# Antibody variants against a Fluviicola lipocalin family protein

Target sequence: MKFGFLALLVLITCSCKTKESTPYSSLQNTTWSWVSTTQDSTFYEDTASSSNSQVLTFIDYKNLEWKRNDSVFYTGLFVYHSKVSVLTGTHELIMDLTGIPDGYIIDRLVDTLWLREDIASGSKTYRYLKTN

Starting antibody Fv, numbered sequentially along each chain: VH: DVQLQESGPSLVKPSQTLSLTCSVTGDSISKGEWSWIRKFPGNRLEYMGYVYNDGDTNYNPSLKSRISITRDTSKNQYYLDLNSVTTEDTATYYCANLLRDYWGQGTLVTVSA VL: DIVLTQSPATLSVTPGNSVSLSCRASQSVGDELHWYQQKSHESPRLLIKFTMILLSGIPSRFSGSGSGTDFTLSINSVETEDFGMYFCQQTGSSPITFGGGTKLEIK

Folding the sequences together gives this model.
Amino acid sequence: MKFGFLALLVLITCSCKTKESTPYSSLQNTTWSWVSTTQDSTFYEDTASSSNSQVLTFIDYKNLEWKRNDSVFYTGLFVYHSKVSVLTGTHELIMDLTGIPDGYIIDRLVDTLWLREDIASGSKTYRYLKTN
Amino acid sequence: DVQLQESGPSLVKPSQTLSLTCSVTGDSISKGEWSWIRKFPGNRLEYMGYVYNDGDTNYNPSLKSRISITRDTSKNQYYLDLNSVTTEDTATYYCANLLRDYWGQGTLVTVSA
Amino acid sequence: DIVLTQSPATLSVTPGNSVSLSCRASQSVGDELHWYQQKSHESPRLLIKFTMILLSGIPSRFSGSGSGTDFTLSINSVETEDFGMYFCQQTGSSPITFGGGTKLEIK
Repeated sequence: MKFGFLALLVLITCSCKTKESTPYSSLQNTTWSWVSTTQDSTFYEDTASSSNSQVLTFIDYKNLEWKRNDSVFYTGLFVYHSKVSVLTGTHELIMDLTGIPDGYIIDRLVDTLWLREDIASGSKTYRYLKTN
Repeated sequence: DVQLQESGPSLVKPSQTLSLTCSVTGDSISKGEWSWIRKFPGNRLEYMGYVYNDGDTNYNPSLKSRISITRDTSKNQYYLDLNSVTTEDTATYYCANLLRDYWGQGTLVTVSA
Repeated sequence: DIVLTQSPATLSVTPGNSVSLSCRASQSVGDELHWYQQKSHESPRLLIKFTMILLSGIPSRFSGSGSGTDFTLSINSVETEDFGMYFCQQTGSSPITFGGGTKLEIK
């Protein structure tokens, strides 16, 4: 049972009723099929295939499930907000996942989802297509 | 310090191919998204398309039959070819990396008989 | 294609006064709406991304608001360096489209 997240939600909502809208709520209730991952300054490329798949599901306004090869890799809370990126040096829309130390810069989020690791070098870019 | 610079002819005749070069210094074009945008008389901007990491391209559907965006990573340059131009293709052409907000200075191309 | 309609086409303002520029989308773009400034003889410059995220180095007198189809760029206490063209851009649906622009000029 994953109901420890409800207690965490109460802590988050204590920051504000005046912060009533989660910014960029267009992700909730969406499912994304992974297409590829590339990495800055390397030849690294990993691409989806019948034996190599990922699915990212934004279950509701705060809960995310990330599957790799049909197995749950991550279940937890997501939040995204504006903060200064270590990668770009300017304000970006950044998604943070509970328990994962580095954030993800969101570059696209409506028809396609593009996520870049917010790290100073060797950043990976994940690209997804919307499936619902 | 990243700089983008467009180069190519300022005058092209109707039915010919418009060919432009973007020269990039201070960053490698082998990574990221490298675009062409044009501004028509009257200040209307049009996104034309991009070339990405592995040479994959994405084009505005309105141009897809006429446009080609290519690159030469050894020269750190990328290119626009727009076929079968008409006077309606007269515009200022920009090379850009929109994710990094890098823009060239723009080059005016006039299509006239 | 998503059509972005900017109004007014021209906005005359005395420095020190505040203004709002409108951008309306023909269908929802979520929050994936961005604002550019272009001064005479310059390239466009990104001011705001994702409706309200102000880029580093952009003065705090600039702000953005809205969602879905209706968006606003606000400039509080316009300064002389703010005159020029302002364009909205959406990246929510392919192809990327721009608005027709608003010219901000001295009254």

All structures and binding effects described here are computed, not measured.

## Mutant 1

Light Leu55 goes to Ala and light Ser56 to Asn. Leu55 grazes target Thr90 and His91, while Ser56 hydrogen-bonds to both. The pair is expected to hurt, so the starting design remains the incumbent. No reliable pose emerges to show which change is responsible.

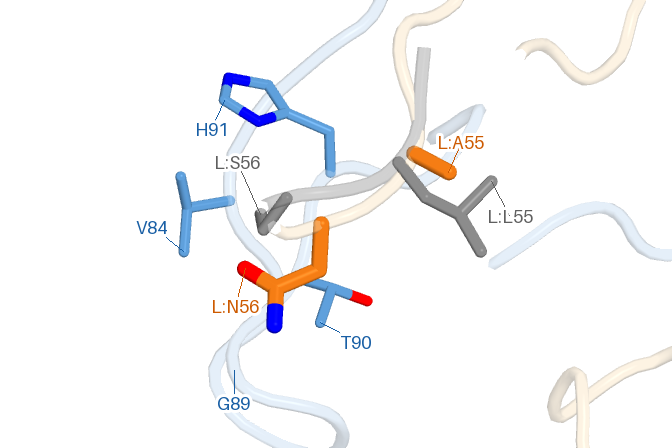
Light Leu55 to Ala and Ser56 to Asn near target Thr90 and His91, with old side chains gray, new ones orange and the target blue. Each close-up shows one of several predicted models, with close polar atoms joined by dashes; the text follows the consensus of the predictions, so the two can differ.

## Mutant 2

Light Asp31, which rests against target Tyr24, goes to Glu, and light Ser56 again to Asn. The modelled interface improves greatly, and both changes enter the incumbent. Glu31 keeps Tyr24 and adds hydrogen bonds to the target's Ser25 backbone and Ser26. Asn56 gives up the serine's bonds, so the likelier source of the gain is the extra methylene that carries the carboxylate to this loop.

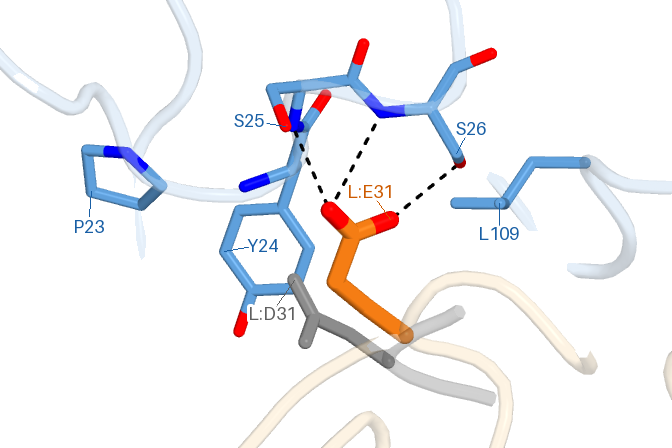
Light Asp31 to Glu beside target Tyr24, Ser25 and Ser26.

## Mutant 3

The changes are heavy Asp54 to Lys and light Glu32 to Phe. Asp54 lies near the like-charged target Glu45; Glu32 pairs with target Arg108 and bonds to the backbone of Leu109 and Val110. The modelled interface deteriorates. The pose shifts, Lys54 finds no stable partner, and Phe32 lies against target Ser26, Leu27 and Arg108. A ring probably cannot replace the lost polar bonds.

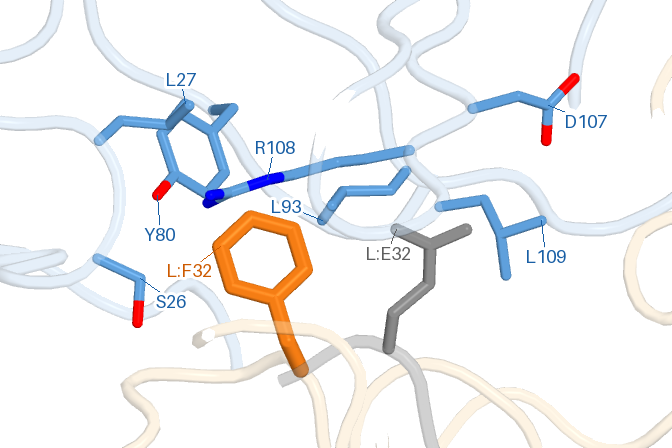
Light Glu32 to Phe among target Ser26, Leu27 and Arg108.

## Mutant 4

Light Glu31 to Asn accompanies light Phe50 to Met. Glu31 holds the target's serine loop, and Phe50 sits among target Tyr24, Leu93, Ile106, Asp107 and Leu109. Together they are expected to hurt badly. Without a trustworthy pose, I can only suspect that both the acid's reach and the ring's broad face are missed.

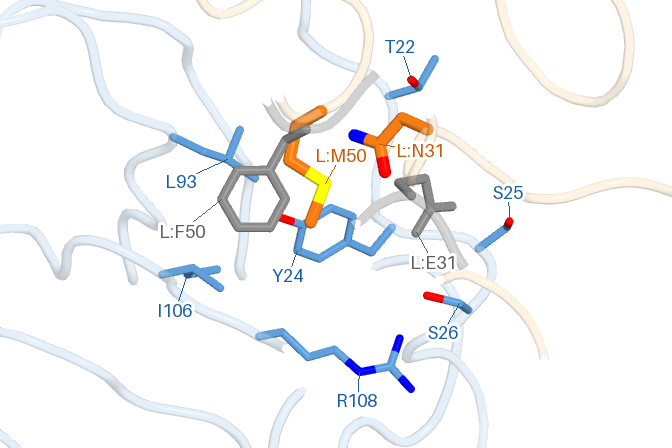
Light Phe50 to Met and Glu31 to Asn near target Tyr24, Ser25 and Leu93.

## Mutant 5

Light Glu32 goes to Asp, light Leu55 to Met, and light Asn56 back to Ser. Glu32 bridges to target Arg108, while the other two skim Thr90 and His91. This combination is expected to help and becomes the incumbent. In a shifted pose, Asp32 keeps the salt bridge and hydrogen-bonds to target Tyr24 and Ser26. Ser56 rests against Thr90, and Met55 has no steady contact. The shorter acid seems to suit this polar site, though its contribution is not isolated.

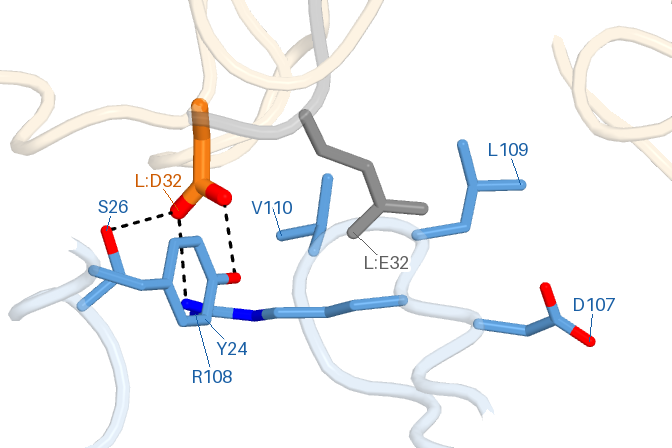
Light Glu32 to Asp with target Tyr24, Ser26 and Arg108.

## Mutant 6

Light Asp32 returns to Glu, and light Met52, which covers target Thr22 and Pro23, goes to Ser. The modelled interface deteriorates. Glu32 retains its bonds to target Tyr24 and Arg108 but loses that to Ser26, and little Ser52 only brushes Thr22. Either loss could matter.

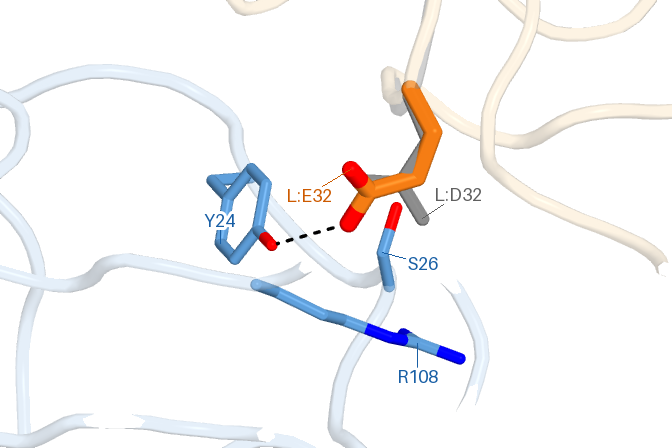
Light Asp32 to Glu beside target Tyr24, Ser26 and Arg108.

## Mutant 7

Light Ser93 and light Ile96 both go to Phe. Ser93 just reaches target Val110; Ile96 sits against Leu109 and Val110. The modelled interface deteriorates sharply. Phe96 keeps the same partners and Phe93 finds none, while light Thr91 loses its backbone hydrogen bond to target Val110. The added bulk may pry this region apart.

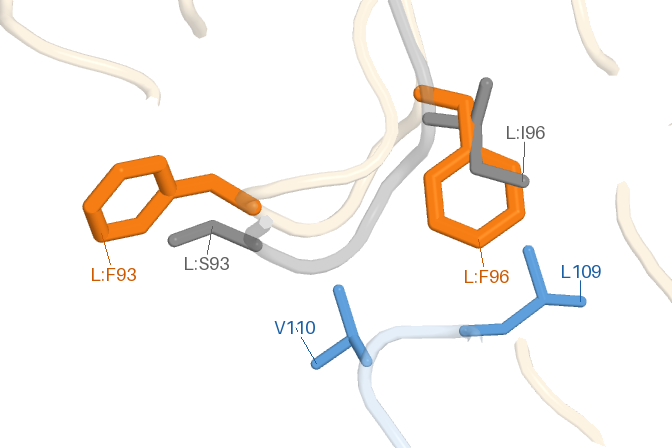
Light Ile96 to Phe and Ser93 to Phe near target Leu109 and Val110.

## Mutant 8

Here heavy Tyr50 goes to Arg and light Leu54 to Met. Tyr50 leans on target Leu109, and Leu54 grazes His91. The modelled interface is essentially unchanged, and the incumbent stays. Arg50 keeps Leu109, bonds to its backbone and pairs with target Asp111, while Met54 behaves like the leucine. The cost of stripping water from those charges may cancel the gain.

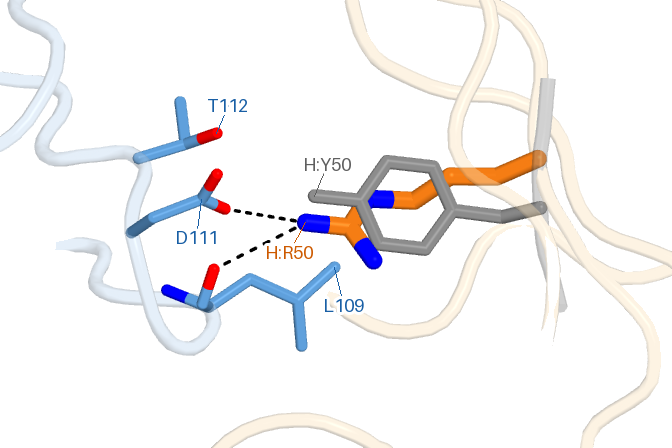
Heavy Tyr50 to Arg with target Leu109 and Asp111.

## Mutant 9

Heavy Tyr50 to His comes with light Asp32 to Val. Tyr50 touches target Leu109; Asp32 links Tyr24, Ser26 and Arg108. These changes are expected to hurt considerably. His50 still meets Leu109, but Val32 makes none of the acid's bonds, and neighbouring light Glu31 loses hydrogen bonds too. That points toward the missing carboxylate.

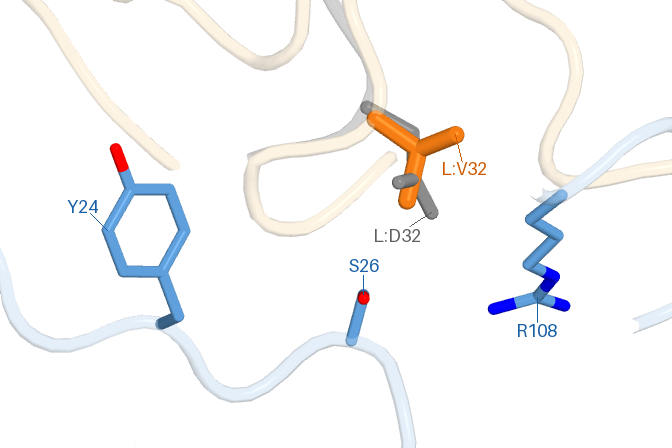
Light Asp32 to Val near target Tyr24, Ser26 and Arg108.

## Mutant 10

Heavy Gly32, which has no steady target contact, goes to Leu, as does light Met52, which lies over target Thr22 and Pro23. The modelled interface improves, and both leucines join the incumbent. Their contacts do not explain why: heavy Leu32 stays clear of the target, and light Leu52 touches it less than the methionine did. Heavy Asp54 does gain a salt bridge to target Arg127, perhaps through a subtle repositioning of the heavy loops.

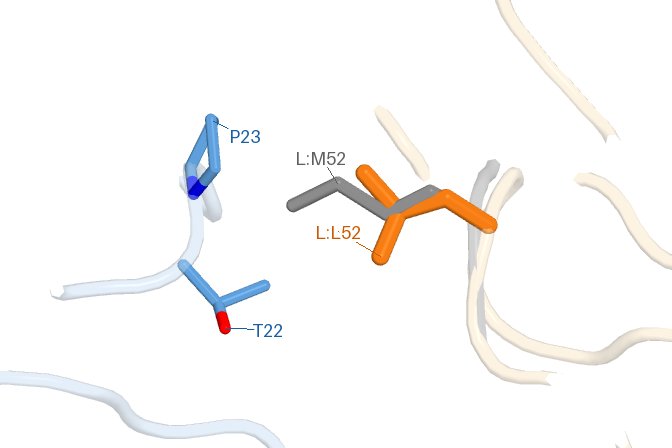
Light Met52 to Leu beside target Thr22 and Pro23.

## Mutant 11

The light chain takes Asp32 to Pro, Ile53 to Met and Ser93 to Ile. Asp32 holds its polar partners, Ile53 nestles among target Ser82, His91 and Leu93, and Ser93 skims Val110. The set is expected to hurt severely, and no credible pose results. Proline, which removes the charge and constrains the backbone, is one plausible cause.

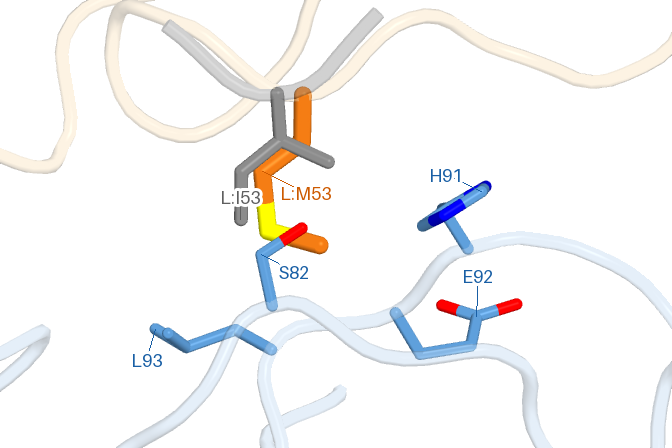
Light Ile53 to Met near target Ser82, His91 and Leu93.

## Mutant 12

Heavy Asn53, in slight contact with target Thr38, goes to Tyr, and light Asp32, the partner of target Arg108, to Glu. The modelled interface deteriorates markedly. Glu32 preserves the aspartate's bonds this time. Tyr53 bonds to target Ser36 and lies against Arg127, which loses heavy Tyr52, Asp54 and Asp56. The new ring may be displacing better partners.

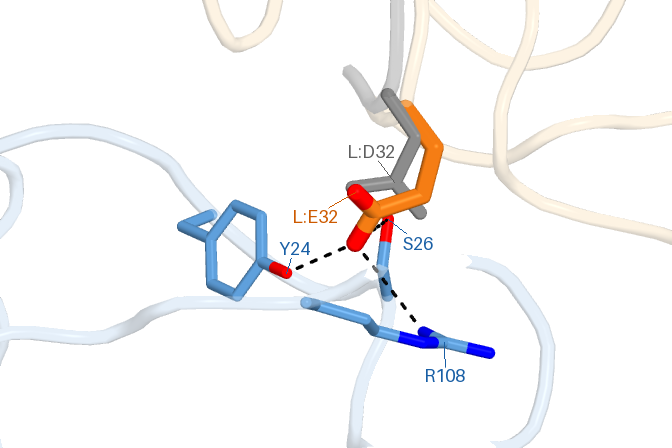
Light Asp32 to Glu with target Tyr24, Ser26 and Arg108.

## Mutant 13

Heavy Asp56 goes to Gln and light Ile53 to Arg. Asp56 pairs with target Arg127, and Ile53 fills the patch at Ser82, His91 and Leu93. A large deterioration of the modelled interface follows. Neutral Gln56 cannot make the salt bridge, and Arg53 keeps Leu93 but leaves Ser82 and His91, bonding to target Thr22. Both the lost charge pair and the looser packing probably contribute.

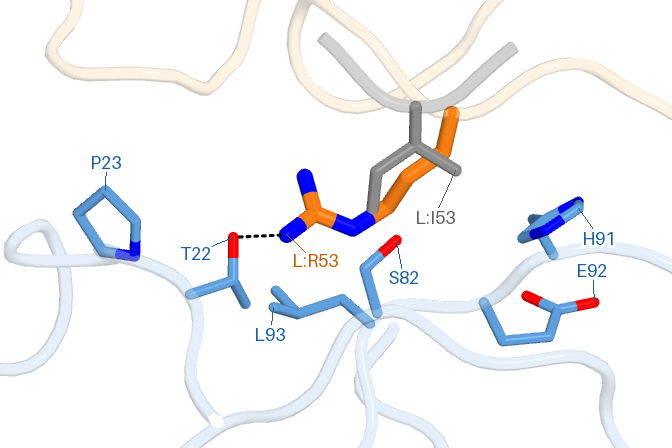
Light Ile53 to Arg among target Thr22, Ser82, His91 and Leu93.

## Mutant 14

Heavy Tyr52 to His is paired with heavy Arg100 to Glu. Tyr52 lies against target Trp114 and Arg127, hydrogen-bonding to the former; Arg100 bridges to Asp107 but sits near Arg116. This is expected to hurt greatly. His52 bonds to Arg127 and touches target Val35 and Leu129, abandoning Trp114. Glu100 only brushes Arg116, so relieving that repulsion apparently does not repay the losses.

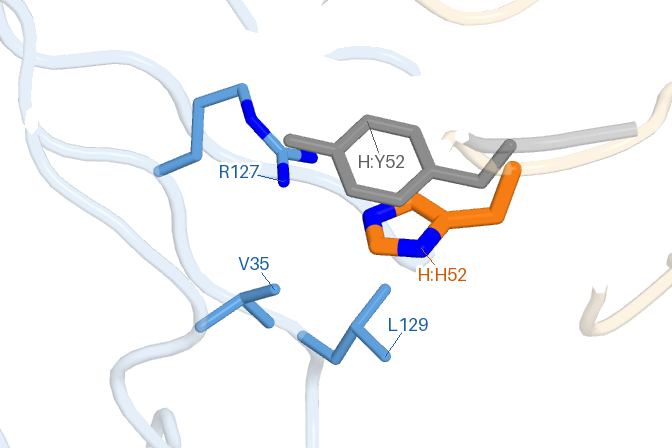
Heavy Tyr52 to His near target Val35, Arg127 and Leu129, with the old binder laid onto the new pose.

## Mutant 15

Light Glu31 goes to Asn, light Asp32 to Glu and light Leu52 to Ala. All three face the target's Thr22 to Ser26 loop, with the acids hydrogen-bonded to it. The modelled interface deteriorates steeply. Asn31 loses target Ser25, Glu32 keeps Ser26 and Arg108 but loses Tyr24, and Ala52 loses touch. The heavy salt bridges to target Arg127 also vanish, suggesting that a loosened grip here spreads across the interface.

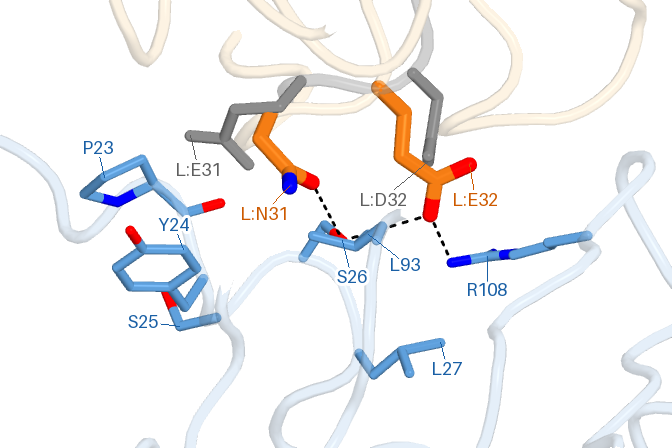
Light Asp32 to Glu and Glu31 to Asn near target Tyr24, Ser25, Ser26 and Arg108.

## Mutant 16

The changes are heavy Asn53 to Gly, heavy Arg100 to Ile and light Gly30 to Asp. Asn53 and Gly30 graze target Thr38 and Ser26, respectively, while Arg100 pairs with Asp107. They are expected to hurt substantially, and the pose is too uncertain to interpret. Isoleucine cannot make the salt bridge, but either other change could share the blame.

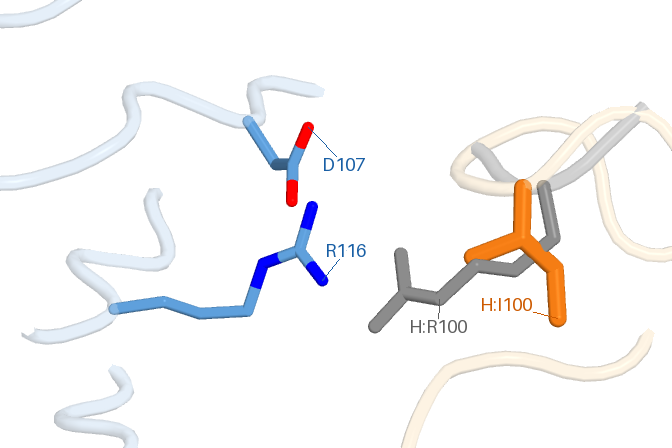
Heavy Arg100 to Ile near target Asp107 and Arg116, with the variant laid onto the earlier design's pose.

## Mutant 17

Heavy Tyr52 goes to Glu and heavy Leu99 to Trp. Both touch target Trp114; Tyr52 also meets Arg127, and Leu99 meets Asp107 and Leu109. Again the modelled interface deteriorates strongly. Trp99 extends to target Arg108 and Thr112, but Glu52 finds no partner, and heavy Asp54 and Asp56 lose Arg127. The tyrosine may help hold that arginine in place, or the tryptophan may simply be too large.

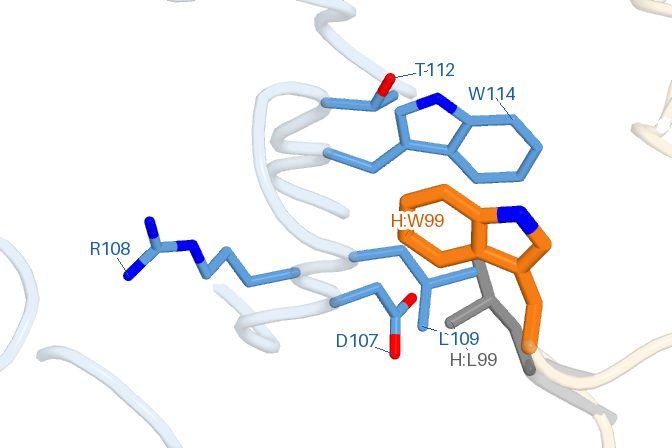
Heavy Leu99 to Trp among target Asp107, Arg108, Leu109, Thr112 and Trp114.

## What this target wants

The best design is mutant 10, with a confidently modelled interface and predicted binding far better than the start. It carries heavy Gly32 to Leu, and light Asp31 to Glu, Glu32 to Asp, Met52 to Leu and Leu55 to Met.

Final sequence: VH: DVQLQESGPSLVKPSQTLSLTCSVTGDSISKLEWSWIRKFPGNRLEYMGYVYNDGDTNYNPSLKSRISITRDTSKNQYYLDLNSVTTEDTATYYCANLLRDYWGQGTLVTVSA VL: DIVLTQSPATLSVTPGNSVSLSCRASQSVGEDLHWYQQKSHESPRLLIKFTLILMSGIPSRFSGSGSGTDFTLSINSVETEDFGMYFCQQTGSSPITFGGGTKLEIK

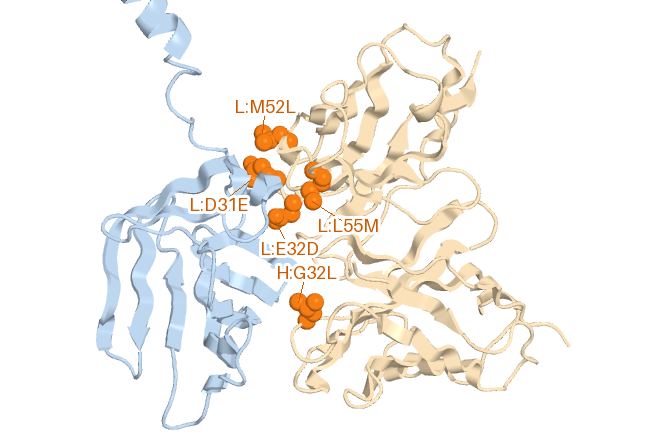
The final complex, with the target pale blue, the binder pale orange and side chains that differ from the start as orange spheres.

Because the changes came in groups, preferences at single positions are inferences. On the light chain, the predictions favor a long acid at 31 for the target's Ser25 loop and a short one at 32 between Tyr24, Ser26 and Arg108. They favor nonpolar packing nearby: Phe50 against target Tyr24 and Leu93, Ile53 against His91 and Leu93, and Ile96 against Leu109 and Val110.

On the heavy chain, they favor Tyr52 across target Trp114 and Arg127, acids at 54 and 56 for Arg127, Leu99 beside Trp114, and Arg100 opposite Asp107. Position 50 appears to accept Tyr or Arg.

The predictions disfavor removing these charge pairs, replacing the rings at light 50 and heavy 52, or adding bulky aromatics at light 93 and 96 or heavy 53 and 99. New contacts seem to be worth little when they cost established ones elsewhere.